Client: The target is the bacterial UPF0102 protein CEN88_357, or possibly one domain of it. The site spans strands, loops and neighbouring helices, and the binder is a nanobody.

Target: MGDARKILGFRGEKRAVQFLVRKNYQILDQNLRLKFGEIDILAADGDDIVIVEVKTKTGDEMGNPLEQIDKKKRKKLLLLAREIYRLYPDRNIRIDAIGIEDNKIDHIKNAVGFE

Starting binder: QVQLVESGGGLVQPRGSLRLSCAASGFSVSEAAMSWYRQAPGKEREMVSTITAIRGIPNYSDSVKGRFTISRDNAKNTVYLHMNSLKPEDTAVYYCNAYDPRGNPWGQGTQVTVSS

Backbone model:
């Protein structure tokens, strides 16, 4: 059971990377460990530095996977964004989500706001 | 001063091979995300391959996956693009790019022409 979930997450992140590459994003880092947690994918979209959270689902009962970034995860992502801002203070920092479900990939830009 | 200098382009026959080099100065290639882009006449610039900082995780566009390999040599401070099974569709000016907190420099490009 743990092996199946780990393999699903790995394949989902690989698919998310390929999706971003097709959109001409530059992949800056993957599974980047920082003080307050781990960033799945760090990418550049032109002048924007993009923190990408990858959500892989198999038809669970929680509905839209991208609408389910809970308050705890949102807080962690905002802390990670502050760490990235310290590295790139002259860049715009954006937090996106990529939802992967079977044969579908959904990309939501600015899935987490800073306000 | 940060600079990138591409070399190794040229005229090659279909199914041929070529190695492009991107020599960096002013920063370490191991501390920046390094990428190869290409631009054919009249088309938008597109990413070909990237290699992440530190751990050096490579990624490729679908059009070159399995044929091209990105690598780096930290001792020479150089990134390579090994191109195999070349096709006329690979004809373009190839550009090296670095993404680093200090800047996002581009090289001037090197022409690759695959004869029809």
């Amino acid at each position: 059971m743990g092996d199946a979930r780990k393999i699903l997450g790995f394949r989902g992140e690989k698919r998310a990377v390929q999706f971003l590459v097709r959109k001409n994003y530059q992949i800056l880092d993957q599974n980047l460990r920082l003080k307050f947690g781990e960033i799945d994918i760090l990418a550049a979209d032109g002048d924007d530095i993009v923190i990408v959270e990858v959500k892989t689902k198999t038809g669970d009962e929680m509905g839209n996977p991208l609408e389910q970034i809970d308050k705890k995860k949102r807080k962690k992502l905002l802390l990670l964004a502050r760490e990235i801002y310290r590295l790139y203070p002259d860049r715009n920092i954006r937090i996106d989500a990529i939802g992967i479900e079977d044969n579908k990939i959904d990309h939501i830009k600015n899935a987490v706001g800073f306000e | 001063q940060v600079q990138l200098v591409e070399s190794g382009g040229g005229l090659v026959q279909p199914r041929g091979s070529l190695r492009l080099s991107c020599a960096a100065s002013g920063f370490s290639v191991s501390e920046a995300a390094m990428s190869w882009y290409r631009q054919a006449p009249g088309k938008e610039r597109e990413m070909v391959s990237t290699i992440t900082a530190i751990r050096g995780i490579p990624n490729y566009s679908d059009s070159v996956k399995g044929r091209f390999t990105i690598s780096r040599d930290n001792a020479k401070n150089t990134v390579y693009l090994h191109m195999n099974s070349l096709k006329p569709e690979d004809t373009a000016v190839y550009y090296c790019n670095a993404y680093d907190p200090r800047g996002n420099p581009w090289g001037q490009g090197t022409q690759v022409t695959v004869s029809s």

Consultant: The structures and binding outcomes here are all computed, not measured. Numbering runs sequentially along each chain, with no antibody scheme. Each step alters the best binder so far, the parent, and is compared with it.

Client: Binder Arg55 in CDR2 forms a salt bridge with target Asp29 and hydrogen-bonds to the Gln30 backbone. Assume R55K is introduced. Is binding predicted to drop?

Consultant: No, it's predicted to stay level, so the parent stays. Lysine loses the bridge but bonds to the backbone of target Gln30 and Asn31, which may compensate.

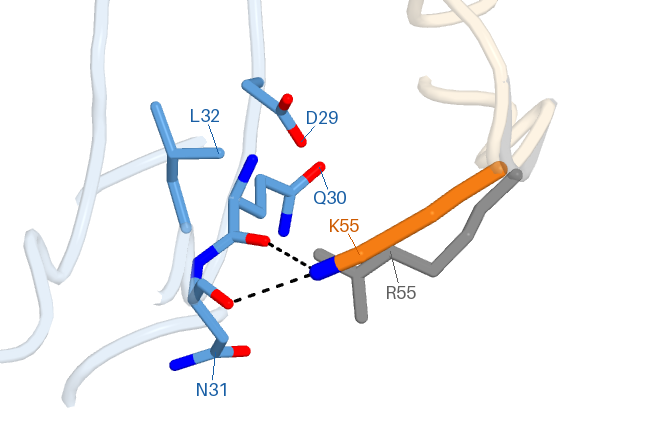
R55K beside target Asp29, Gln30 and Asn31, with the old side chain gray, the new one orange and target residues blue. These views use one predicted model apiece and draw its polar contacts as dashes; a bond that most other predictions lack is treated as absent in the text.

Client: Binder Tyr99 in CDR3 lies against target Gln26, Leu28, Ala44, Ile49, Tyr88 and Arg91, hydrogen-bonding to the last. Say we engineer in Y99S. Gain, loss, or no real change?

Consultant: A predicted loss. Serine only grazes target Gln26, Leu28 and Arg91, and is probably too short to fill this partly hydrophobic pocket.

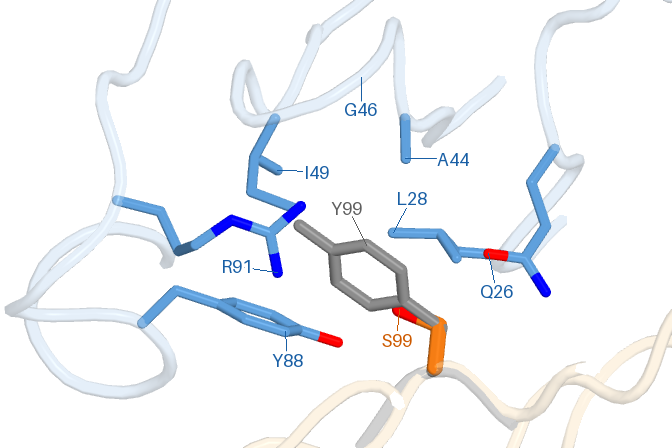
Y99S among target Gln26, Leu28, Tyr88 and Arg91.

Client: Binder Ala33 in CDR1 touches target Leu28, and binder Pro101 in CDR3 touches target Tyr88. Do A33M and P101L together leave affinity intact?

Consultant: No, predicted affinity drops sharply, and no reliable binding pose emerges. Methionine may crowd the interface, or losing proline may loosen the loop; the effects can't be separated.

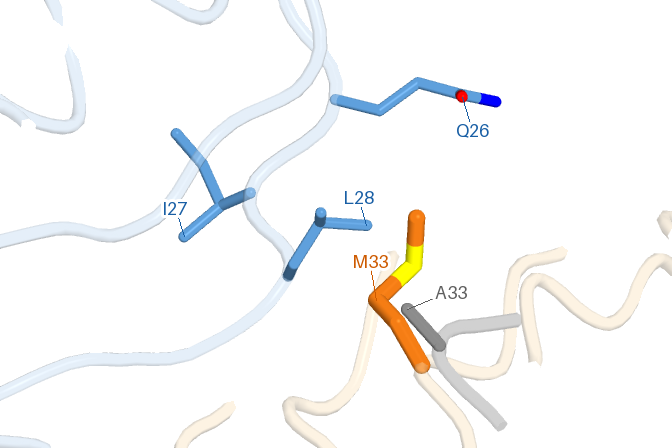
A33M near target Gln26, Ile27 and Leu28.

Client: Binder Ile57 in CDR2 rests on target Gln30. Would you expect I57T to help engagement?

Consultant: No, it's expected to hinder it. Threonine scarcely reaches that glutamine, suggesting that the larger nonpolar side chain provides useful packing.

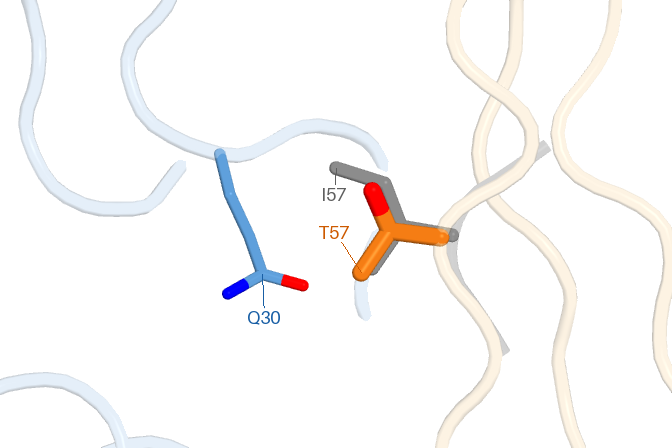
I57T beside target Gln30.

Client: Binder Ile54 in CDR2 has no consistent contact, while Tyr99 fills its pocket and bonds to target Arg91. Statement: I54R with Y99F would impair recognition. True?

Consultant: Not true; recognition is predicted to improve, and both changes enter the parent. Arg54 forms a salt bridge with target Asp29, Phe99 keeps the ring's packing without the hydrogen bond, and binder Ala53 gains a backbone bond to target Leu28. The charge pair plausibly helps, though neither change is isolated.

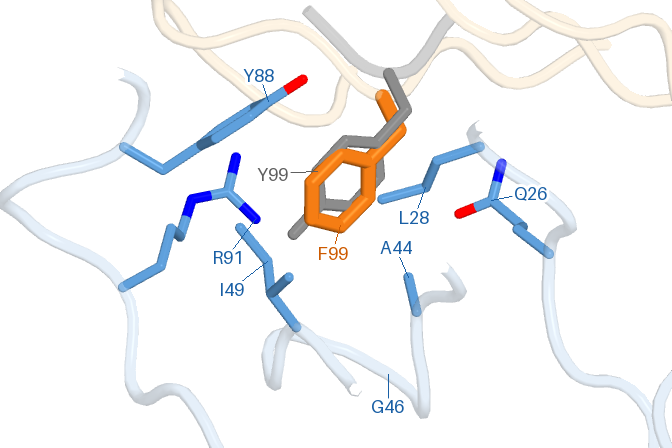
Y99F among target Leu28, Ile49, Tyr88 and Arg91.

Client: Binder Phe99 now occupies that pocket around target Leu28 and Ile49. Tell me whether F99W affects binding.

Consultant: It doesn't appear to in the predictions, so Phe99 stays. Tryptophan bonds to target Gln26 and reaches Asp47, while binder Met47 loses some packing. Gains and losses may cancel.

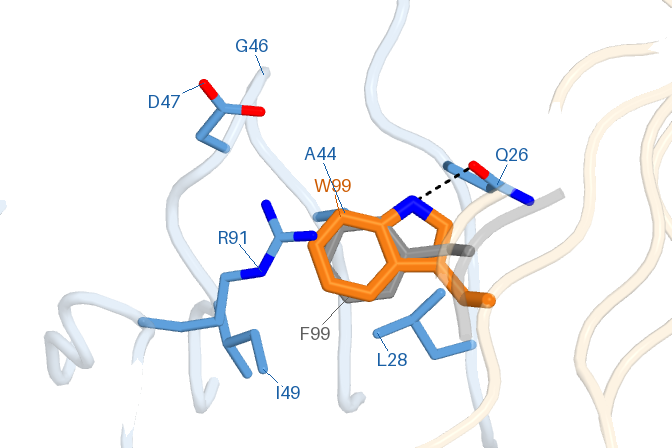
F99W among target Gln26, Leu28, Asp47 and Ile49.

Client: Binder Ser35 in CDR1 hydrogen-bonds to target Gln26; binder Asn104 in CDR3 brushes target Gln26, Asp47 and Arg91. Assume S35H and N104D are introduced. Is binding predicted to drop?

Consultant: Yes, it's predicted to drop. His35 touches target Gln26 without the bond, and Asp104 only grazes target Arg91. The lost bond could be responsible, as could placing negative charge near target Asp47.

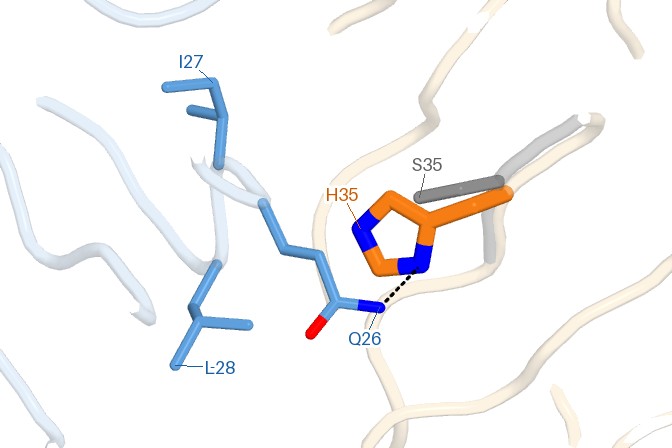
S35H near target Gln26, Ile27 and Leu28.

Client: Binder Asn59 in CDR2 touches target Val17 and bonds to Gln30; binder Asn97 in CDR3 bonds to target Gln26. Say we engineer in N59Y and N97G. Gain, loss, or no real change?

Consultant: A computed loss. Tyr59 keeps those contacts and adds target Ile27, but Gly97 contacts nothing steadily. Elsewhere, binder Asn104 gains bonds while Ile57 loses its packing. Either the emptied position or the bulky ring might be the cost.

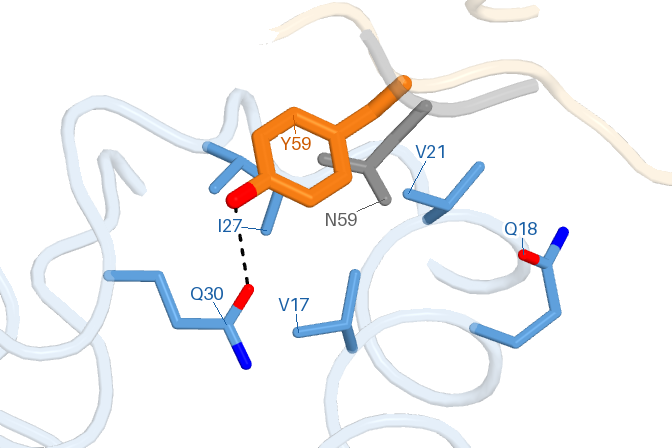
N59Y near target Val17, Ile27 and Gln30.

Client: Binder Arg55 engages target Asp29 and the nearby backbone; binder Gly103 in CDR3 skims target Arg91. Do R55N and G103N leave affinity intact?

Consultant: Yes, modelled affinity is intact, and the parent stays. Asn55 only brushes target Gln30, while Asn103 bonds through its backbone to target Arg91. Binder Arg55 may be dispensable with Arg54 pairing with the same aspartate.

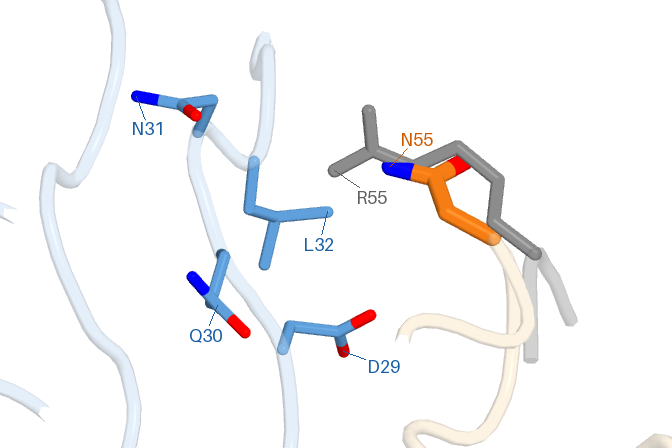
R55N beside target Asp29, Gln30 and Asn31.

Client: Binder Phe99 contacts target Gln26 and Arg91 as well as the pocket's hydrophobic residues. Would you expect F99Q to help engagement?

Consultant: No, predicted engagement seems unaffected, so Phe99 remains. Glutamine hydrogen-bonds to target Gln26 and Arg91 and still lies against Leu28 and Ala44. Polar bonds apparently make up for reduced packing.

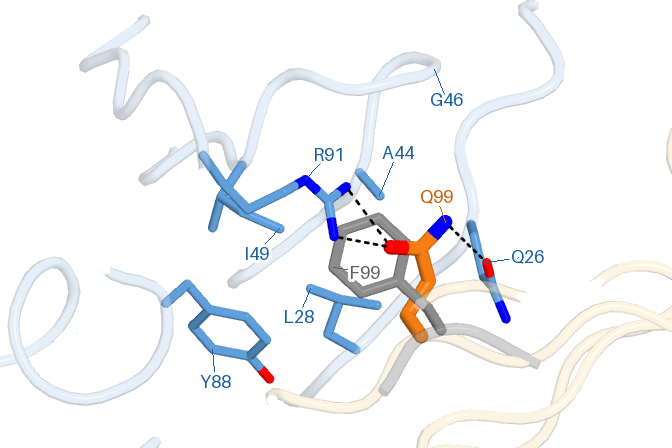
F99Q among target Gln26, Leu28, Ala44 and Arg91.

Client: Binder Arg54 pairs with target Asp29, and binder Phe99 fills the pocket. Statement: R54H with F99D would impair recognition. True?

Consultant: True, predicted recognition is severely impaired, leaving no trustworthy pose. Losing the salt bridge and burying a negative charge are both plausible causes.

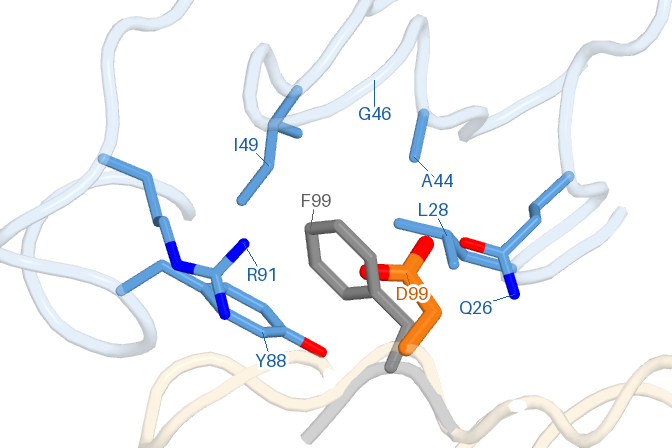
F99D laid onto the parent's pose, among target Leu28, Ile49 and Arg91.

Client: Binder Asn59 meets target Val17 and Gln30, while binder Gly103 hardly reaches target Arg91. Tell me whether N59G with G103Y affects binding.

Consultant: It seems to: computed binding weakens greatly. Gly59 loses both contacts, Tyr103 merely grazes target Arg91, and binder Met47 and Lys65 lose contacts too. Removing the asparagine may unseat that edge of the interface, though this step alone can't assign blame.

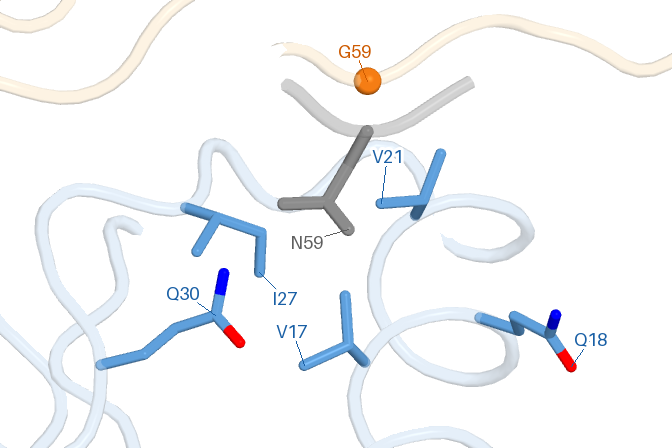
N59G near target Val17, Gln18 and Gln30.

Client: The parent still has Arg55 on target Asp29 and Gly103 near target Arg91. Assume R55N and G103Y are introduced. Is binding predicted to drop?

Consultant: No, it's predicted to stay level, and the parent stands. Asn55 has no stable contact, and Tyr103 again skims target Arg91. The same binder Met47 and Lys65 contacts disappear, which points to N59G as the previous step's likely problem.

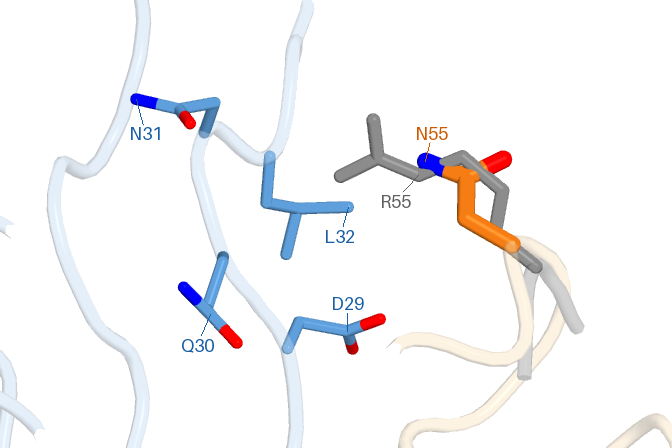
R55N near target Asp29, Gln30 and Leu32.

Client: Binder Ala53 in CDR2 bonds backbone to backbone with target Leu28. Say we engineer in A53I. Gain, loss, or no real change?

Consultant: A predicted gain, and it joins the parent. Isoleucine keeps the bond and adds side-chain contact with that leucine, probably burying more hydrophobic surface. Binder Asn104 also gains bonds to target Asp47 and Arg91.

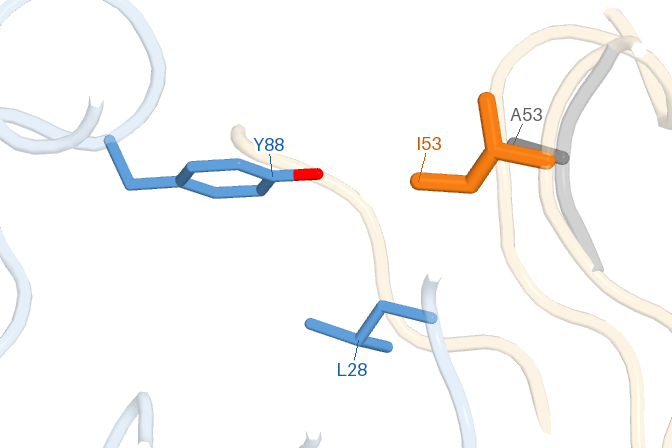
A53I beside target Leu28 and Tyr88.

Client: Binder Ala33 also sits against target Leu28. Does A33D leave affinity intact?

Consultant: No, predicted affinity falls steeply, with no dependable pose. A larger, charged side chain probably fits poorly against leucine.

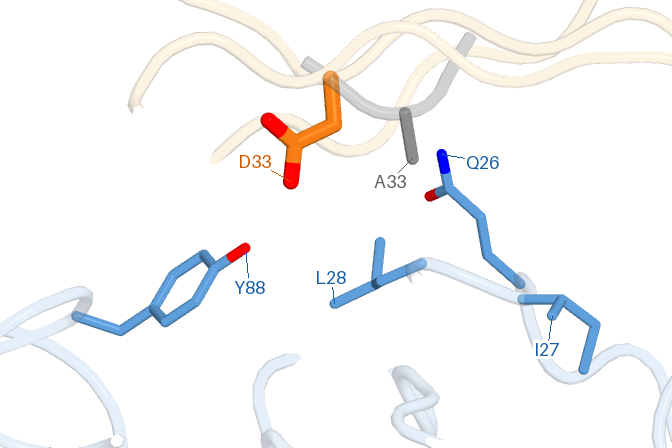
A33D near target Gln26, Leu28 and Tyr88.

Client: Binder Arg55 engages target Asp29 and the Gln30 backbone, and binder Ile57 leans on that glutamine. Would you expect R55G with I57M to help engagement?

Consultant: No, the pair is expected to hinder it. Gly55 loses those contacts, and Met57 hardly meets target Gln30. The resemblance to I57T suggests lost packing at position 57 matters.

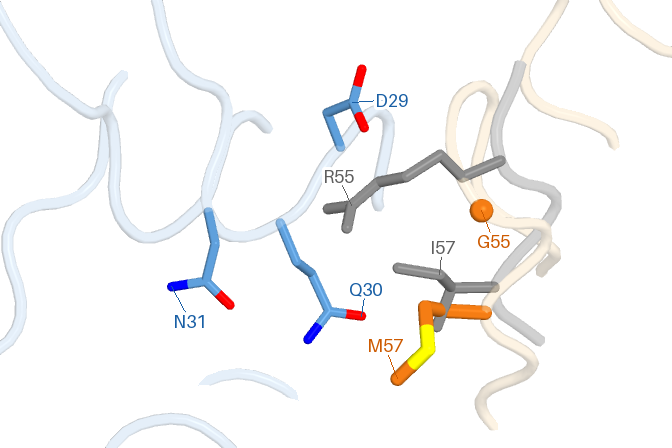
R55G and I57M beside target Asp29, Gln30 and Asn31.

Client: Binder Arg55 retains those contacts in the parent, and Asn97 bonds to target Gln26. Statement: R55G with N97K would impair recognition. True?

Consultant: Not true; modelled recognition improves, and both changes are carried forward. Gly55 has no lasting contact, but Lys97 lies along target Gln26 and forms a salt bridge with target Asp47. Binder Tyr37 and Thr50 gain contacts too. The new charge pair is a likely contributor, although N97K never appears alone.

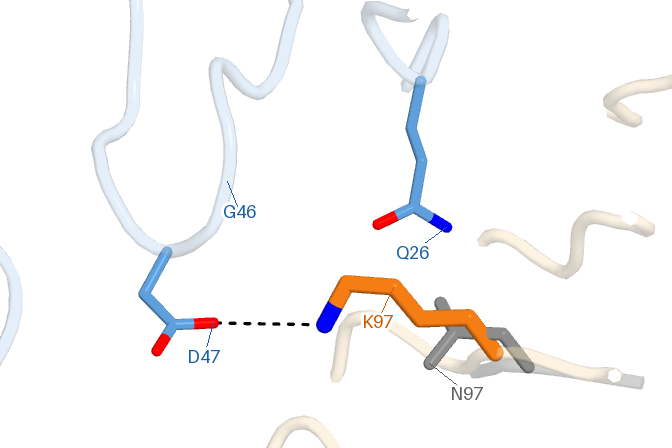
N97K near target Gln26, Gly46 and Asp47.

Client: Binder Arg102 in CDR3 just brushes target Arg91. Tell me whether R102K affects binding.

Consultant: It isn't predicted to, so the parent stays. Lysine finds no regular partner, consistent with a peripheral position.

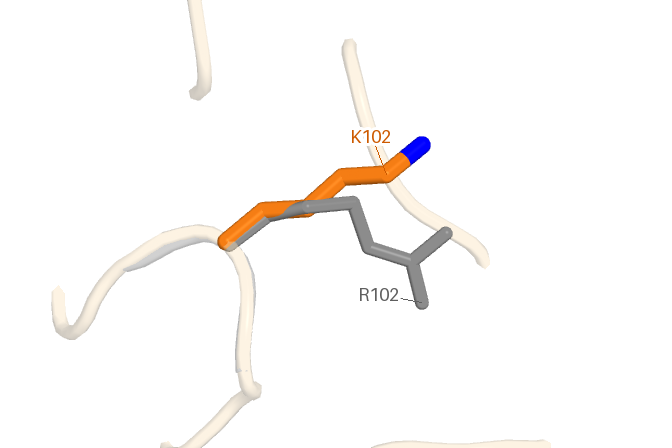
R102K, with no target residue close enough to draw.

Client: Binder Ser35 still touches and bonds to target Gln26. Assume S35N is introduced. Is binding predicted to drop?

Consultant: Yes, it's predicted to drop. Asparagine keeps both contacts, so they don't explain it. Binder Tyr37 loses contact with target Gln26, and binder Thr50 loses its bond to target Ile27, hinting that extra bulk disturbs the neighbours.

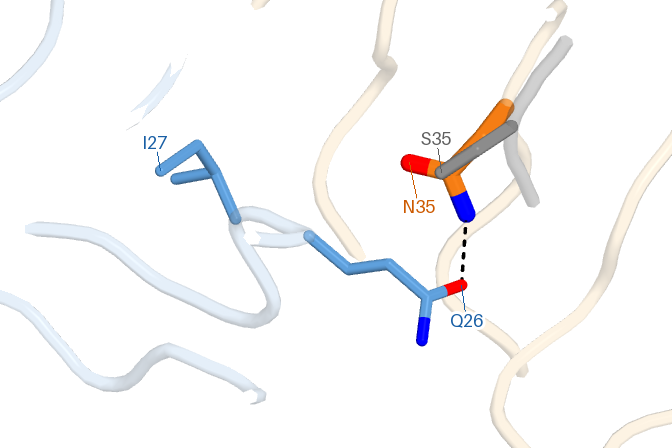
S35N beside target Gln26 and Ile27.

Client: Which design is best overall?

Consultant: The one carrying A53I, I54R, R55G, N97K and Y99F. It is predicted to bind far better than the start, with a confidently modelled interface.

Final binder: QVQLVESGGGLVQPRGSLRLSCAASGFSVSEAAMSWYRQAPGKEREMVSTITIRGGIPNYSDSVKGRFTISRDNAKNTVYLHMNSLKPEDTAVYYCKAFDPRGNPWGQGTQVTVSS

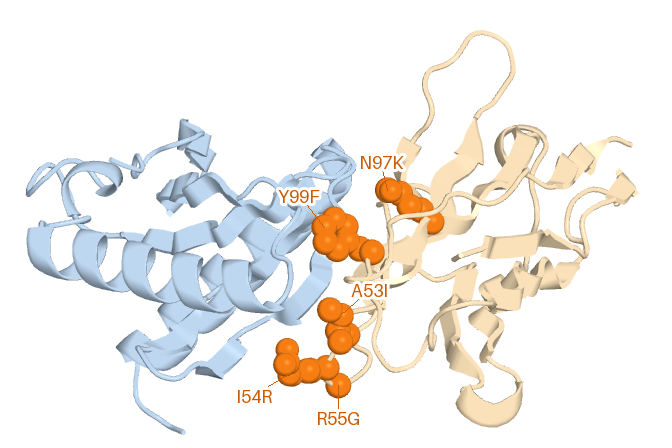
The final complex, with the target pale blue, the binder pale orange and side chains that differ from the start as orange spheres.

Client: What does this target want from a binder?

Consultant: The predictions favor close packing along the target strand from Gln26 to Gln30, flanked by positive charges: binder Arg54 for target Asp29 and binder Lys97 for target Asp47, though each arrives with another change. On the binder, they favor isoleucine at 53 and 57, small residues at 33 and 35, and a hydrogen-bonding asparagine at 59. Position 99 suits an aromatic ring or glutamine, while 55, 102 and 103 look tolerant.

They disfavor aspartate at 33, extra bulk at 35, threonine at 57 and serine at 99. Paired changes also cast doubt on methionine at 33 or 57, glycine at 59 or 97, and aspartate at 99.